# Mutating a minibinder against a DUF2750 domain

The surface covered by this binder is a patch of helices, strands and loops, where hydrophobic side chains lie among mostly acidic charged ones. It belongs to a DUF2750 domain-containing protein from Chitinophagaceae.

Target sequence: MRITEKEIENVLKLDPFERYKYLIKRVADTQVMYALKLGSEWAIADIDENKVFSIWSAREFALLNATGVWETYDAVEINLDFFEKAIMPLLESNGFLLNVFSINNRSGFVVELDEFIRDLNDELRNYE

Starting binder, 64 residues: MIYGLTPEDVEKLRKALRLANSSPDINRDILKKVLEYQLKRVAGIEVDKDSPEIDEILDELMKE

This is the structural model for those sequences.
């Protein structure tokens, strides 16, 4: 599903926690999220002493952040099954945190995987 | 123990708040929104982000 230019502008005005809540709702609704990847390498960033895996609610938002060292990265769709089977083990084995909805080289909402899963599962109950 | 929170809940809330606070775009007002959200979803505790109680809990959790 594509998002409008007006929706993009409105979402980009939100603070990091509001963007996090927006992403949770969109992912629960569409059952997909987006990340940046080059070949076999996922885009990983450093925030303080933590390594973080960045995610967005739409391809358009991910592509807005394909800048700098990630300039050649592609936006990749991650459905919930792939997230559970491939991404979650990757995050757990490496101790990576989630960086939810960063923009303009500024960190988004940094959260542990288990907290993200709790929030997502709570939202998914609204679609049962 | 803070406001009936288990030690496990306190540790989870502290870590979540410190991670959120690592972002330069998150200020205290936003942290109070985060705490209000987390208290309700993690522990079923209803405390308004604009109440004096939220400030007390936030200050206690962010000690250290």
């Amino acid at each position: 599903m594509r998002i409008t230019e007006k929706e993009i502008e409105n979402v980009l005005k939100l603070d990091p926690f509001e963007r996090y809540k927006y992403l949770i709702k969109r992912v629960a609704d569409t059952q997909v999220m987006y990340a940046l990847k080059l070949g076999s390498e996922w885009a990983i960033a450093d925030i303080d002493e933590n390594k973080v895996f960045s995610i967005w609610s739409a391809r358009e938002f991910a592509l807005l952040n394909a800048t700098g060292v990630w300039e050649t990265y592609d936006a990749v769709e991650i459905n919930l099954d792939f997230f559970e089977k491939a991404i979650m083990p990757l995050l757990e084995s490496n101790g990576f945190l989630l960086n939810v909805f960063s923009i303009n080289n500024r960190s988004g909402f940094v959260v542990e995987l288990d907290e993200f899963i709790r929030d997502l599962n709570d939202e998914l109950r609204n679609y049962e | 123990m803070i406001y009936g929170l288990t030690p496990e809940d306190v540790e989870k809330l502290r870590k979540a708040l410190r991670l959120a606070n690592s972002s330069p775009d998150i200020n205290r007002d936003i942290l109070k929104k985060v705490l209000e959200y987390q208290l309700k979803r993690v522990a079923g505790i209803e405390v308004d982000k604009d109440s004096p109680e939220i400030d007390e809990i936030l200050d206690e959790l962010m000690k250290e």

All structures and binding outcomes here are computed, and none is measured. Each step mutates the current lead, initially the starting binder, and is judged against it.

## 1. I30W and Y37R

On binder helix 2, Ile30 packs against the target's Asp15, while Tyr37 contacts its Phe17 and Lys21 and hydrogen-bonds to Asp119. The mutations yield a binder predicted to grip far less firmly. No reliable pose emerges; lost aromatic packing or tryptophan's bulk may be responsible.

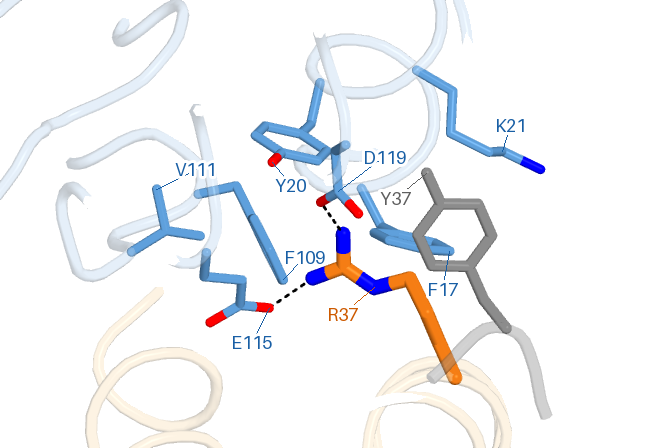
Y37R near target Phe17, Lys21 and Asp119, with the old side chain gray, the new one orange and target residues blue. These views use one predicted model apiece and draw its polar contacts as dashes; the discussion ignores those that don't recur across predictions.

## 2. K15V and I30M

Lys15, on binder helix 1, forms a salt bridge with the target's Glu112, and Ile30 rests on its Asp15. For predicted binding, the pair is strongly detrimental. The binder cannot be placed confidently. Valine cannot keep the bridge, though methionine may also contribute.

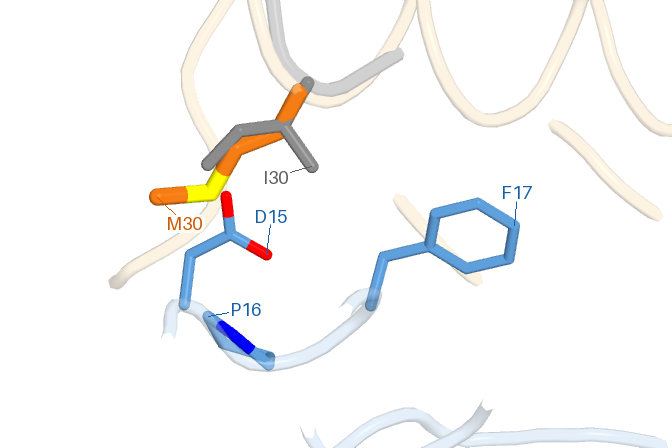
I30M beside target Asp15, Pro16 and Phe17.

## 3. L19F, Y37N and R41L

Binder Leu19 packs on the target's strand residues Leu97 and Val110, Tyr37 spans its Phe17 and Asp119, and Arg41 forms salt bridges with its Asp119 and Asp122. Grafting these mutations onto the current lead greatly loosens its modelled grip. With the pose uncertain and both helices altered, no single cause can be assigned.

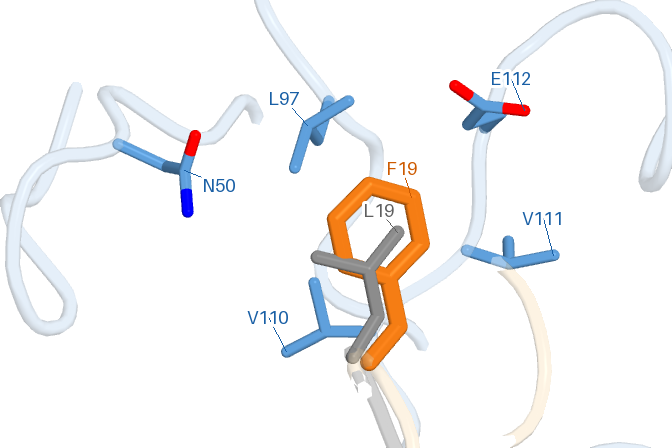
L19F, overlaid on the earlier pose, near target Leu97 and Val110.

## 4. R41A

Besides its salt bridges, binder Arg41 on helix 2 hydrogen-bonds to the backbone of target Asp119. The mutation is predicted to enhance affinity and is carried forward. Ala41 packs on the target's Arg118, which gains a hydrogen bond from binder Gln38 and no longer lies close to binder Lys12. Less positive charge around Arg118 plausibly outweighs the lost bridges.

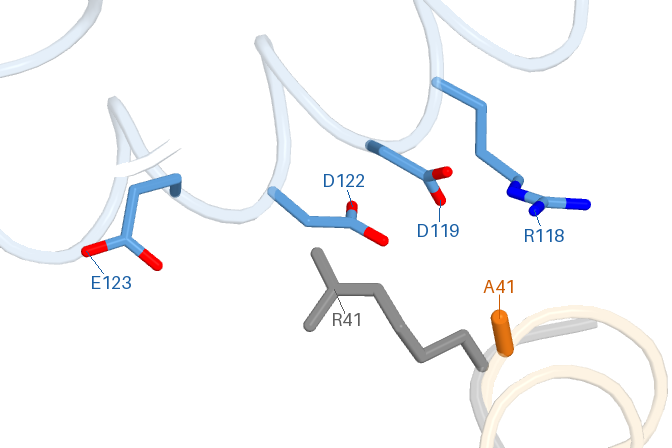
R41A near target Arg118, Asp119 and Asp122.

## 5. A16K and S23Y

Binder Ala16 grazes the target's Glu115, and the binder's loop residue Ser23 hydrogen-bonds to target Ser107 and the Gly108 backbone. Applied together, the mutations are predicted to be highly detrimental. Lys16 forms a salt bridge with Glu115 but approaches the like-charged target Arg118. Tyr23 trades serine's bonds for packing on target Ile47 and Val110 and a hydrogen bond to Asn50. These gains apparently fail to offset the disruption.

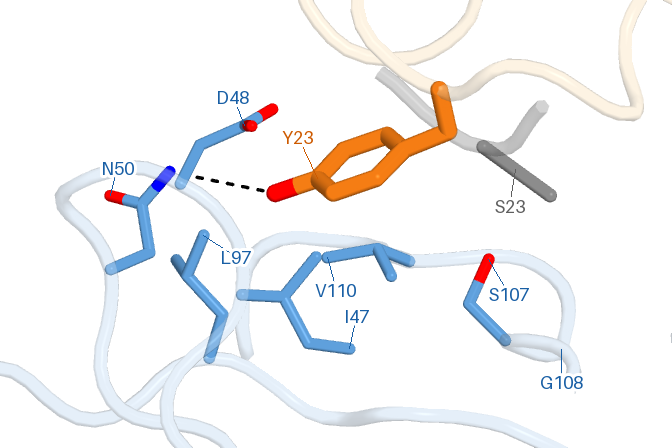
S23Y among target Ile47, Asn50, Ser107 and Val110.

## 6. K15Q and V34S

Binder Lys15 pairs with the target's Glu112, while Val34 packs on its Phe17 and Phe109. The resulting binder is predicted to grip less firmly. Gln15 still hydrogen-bonds to Glu112, and Ser34 still touches both rings. The likely costs are a lost charge pair and a polar group in a hydrophobic site.

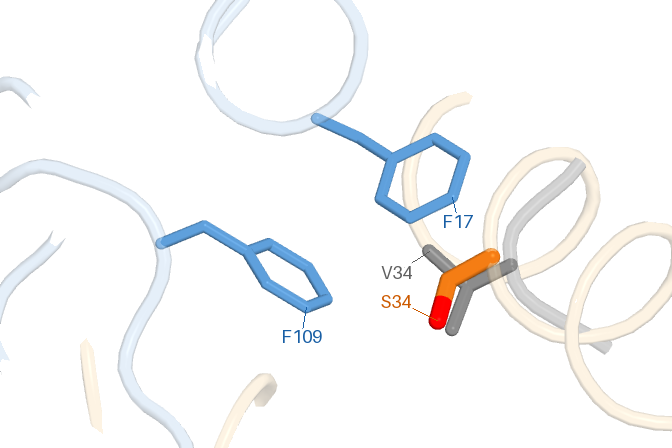
V34S against target Phe17 and Phe109.

## 7. I26L

In the binder's loop, Ile26 packs on the target's Pro16 and Phe109. For modelled binding, this mutation is severely detrimental. Leu26 touches the same residues, so the contacts do not explain the result. Isoleucine's branching near the backbone may help shape the loop.

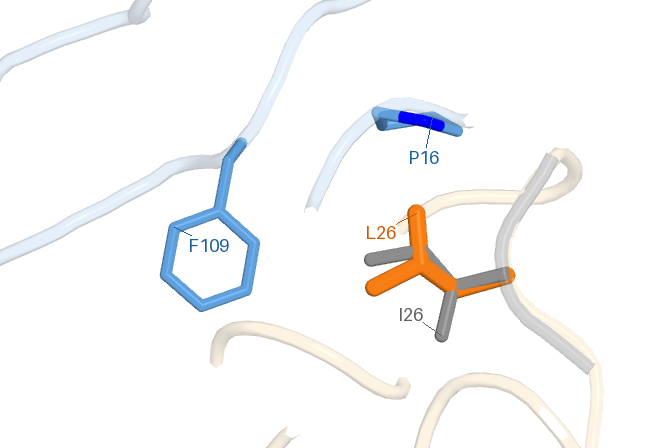
I26L against target Pro16 and Phe109.

## 8. K15A, A16W and Q38N

Binder Lys15 pairs with target Glu112, Ala16 lies at the edge of Glu115, and Gln38 hydrogen-bonds to Arg118. Introducing these mutations sharply loosens the predicted grip. Trp16 packs on Glu115 and Arg118 and hydrogen-bonds to the former, and Asn38 keeps the Arg118 bond. Ala15 makes no lasting contact, so the missing salt bridge is one plausible cause.

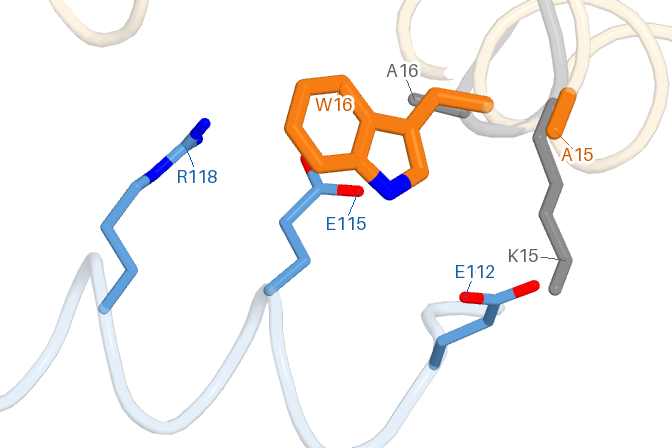
A16W and K15A near target Glu112, Glu115 and Arg118.

## 9. S23Y and Q38Y

Binder Ser23 hydrogen-bonds to the target's Ser107 and Gly108, and Gln38 to its Arg118. The pair is predicted to reduce affinity greatly. Tyr23 again packs on target Ile47 and Val110, Tyr38 only brushes its neighbours, and binder Tyr37 loses its bond to target Asp119. The rings seem to disturb polar pairings that smaller residues allow.

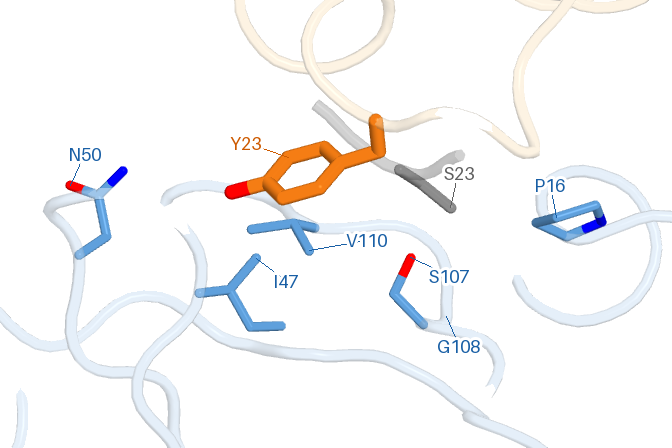
S23Y near target Ile47, Ser107, Gly108 and Val110.

## 10. K12R, K15I and A20F

Along binder helix 1, Lys12 skims the target's Glu115, Lys15 pairs with its Glu112, and Ala20 packs on its Phe109. In this binder, the mutations are predicted to be very detrimental. No dependable complex results, perhaps because the salt bridge is gone or phenylalanine overfills alanine's space.

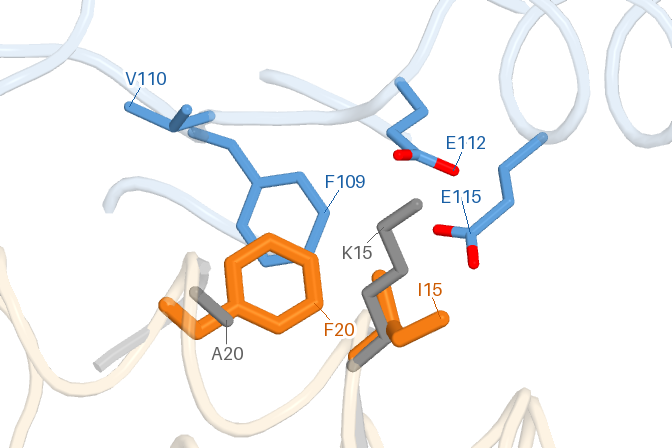
A20F and K15I, overlaid on the earlier pose, near target Phe109 and Glu112.

## 11. L19R and I30F

Binder Leu19 contacts the target's Leu97, Val110 and Glu112, and Ile30 its Asp15. The mutations give a binder expected to grip far less firmly. Its placement is uncertain. Arginine would bring charge onto a largely hydrophobic surface, and phenylalanine may fit poorly.

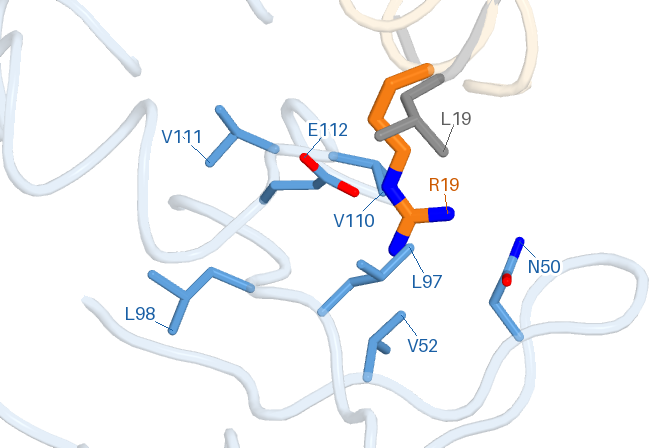
L19R, overlaid on the earlier pose, near target Leu97, Val110 and Glu112.

## 12. K15A, S23H and V34S

Binder Lys15, Ser23 and Val34 engage the target's Glu112, Ser107 and paired phenylalanines, respectively. For predicted binding, the combination is strongly detrimental. No convincing pose remains, possibly because ionic, hydrogen-bonding and hydrophobic contacts are disturbed at once.

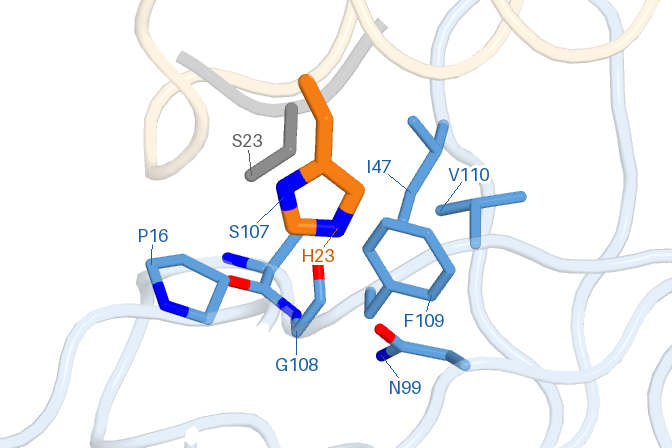
S23H, overlaid on the earlier pose, near target Ser107 and Gly108.

## 13. I2P and S22I

Binder Ile2 has no sustained target contact, and Ser22, ending helix 1, only grazes the target's Ile47, Asp48 and Val110. Grafting both mutations onto the current lead improves its modelled grip, and both are kept. Ile22 packs on Ile47, while Pro2 stays off the interface. Added hydrophobic contact is a reasonable explanation, although neither mutation is tested alone.

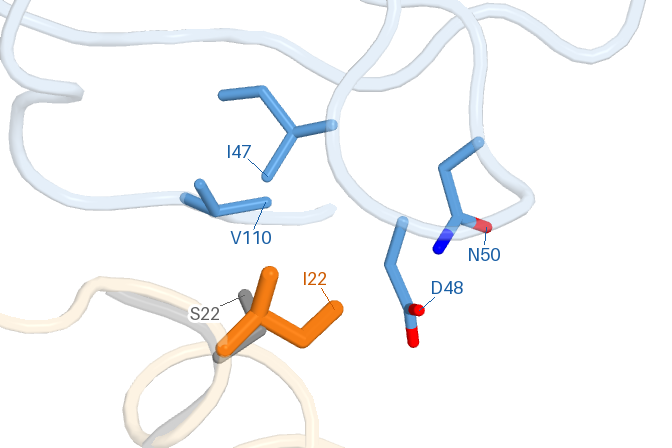
S22I near target Ile47, Asp48 and Val110.

## 14. L5I, L19I and I45L

Binder Leu19 now packs on the target's Leu97 and Glu112; the loop residues Leu5 and Ile45 make no steady contact. The set is predicted to enhance affinity and becomes the current lead. Ile19 leaves Leu97 and lies along target Val110, Val111 and Glu112, while binder Tyr37 loses contact with target Lys21. Isoleucine may fit the strand better, but Ile5 and Leu45 could contribute indirectly.

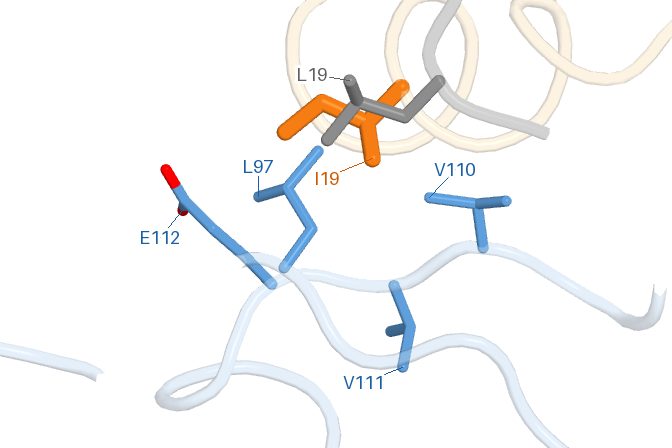
L19I near target Leu97, Val110, Val111 and Glu112.

## 15. A16L, I19Q and K33D

Binder Ala16 borders target Glu115, Ile19 covers Val110 and Val111, and Lys33 forms salt bridges with Asp15 and Glu18. Applied together, the mutations are predicted to harm binding greatly. The model finds no trustworthy pose. Asp33 would probably repel lysine's acidic partners, and Gln19 would weaken hydrophobic packing.

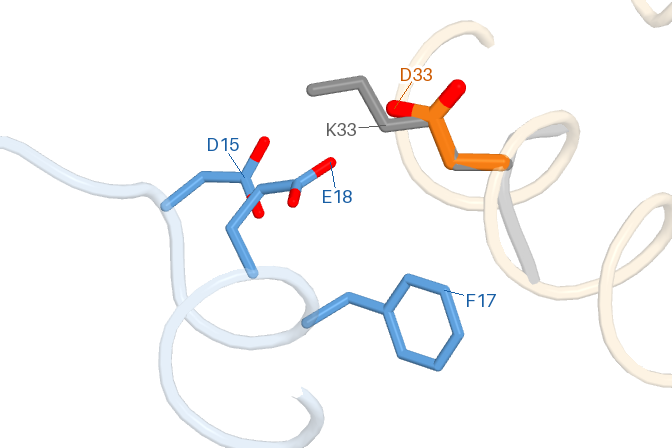
K33D, overlaid on the earlier pose, near target Asp15, Phe17 and Glu18.

## 16. A20M, P24H and Q38D

Binder Ala20 packs on target Phe109, Pro24 brushes Ile47 and Ser107, and Gln38 now hydrogen-bonds to Glu115 and Arg118. The mutations yield a binder with a much weaker computed grip. Its position is unresolved. Crowding at Phe109, a looser loop or repulsion from Glu115 could each contribute.

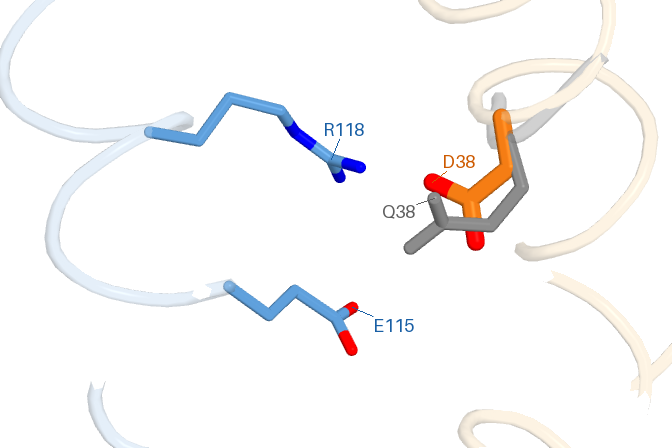
Q38D, overlaid on the earlier pose, near target Glu115 and Arg118.

## What the target asks of a binder

The best design comes from step 14 and carries I2P, L5I, L19I, S22I, R41A and I45L. Its interface is modelled with confidence, and it is predicted to bind far better than the starting binder.

Final sequence: MPYGITPEDVEKLRKALRIANISPDINRDILKKVLEYQLKAVAGLEVDKDSPEIDEILDELMKE

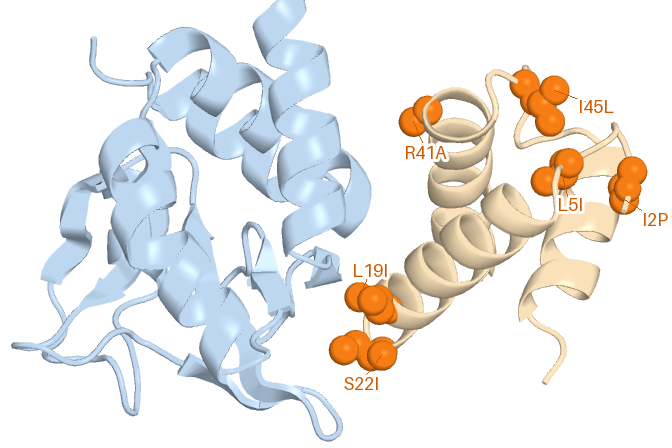
The final complex, with the target pale blue, the binder pale orange and side chains that differ from the start as orange spheres.

The predictions favor a compact hydrophobic centre: binder Ile19 on target Val110 and Val111, Ile22 on Ile47, Ile26 on Pro16, and Ala20 and Val34 against Phe109. Binder Ile30 and Tyr37 extend this packing to target Asp15 and Phe17. Around it, they favor lysines at binder positions 15 and 33, facing target Glu112 and the Asp15 and Glu18 pair, and hydrogen bonds from binder Ser23 and Asp25 to target Ser107, Tyr37 to Asp119, and Gln38 to Glu115 and Arg118.

They disfavor larger residues at binder positions 16, 20, 23 and 30, polar ones at 19 and 34, and loss of either lysine, although this evidence comes from combined mutations. The mutations tested alone give the clearest guidance: avoid leucine in place of isoleucine at position 26, and prefer alanine to arginine at 41, even at the cost of salt bridges.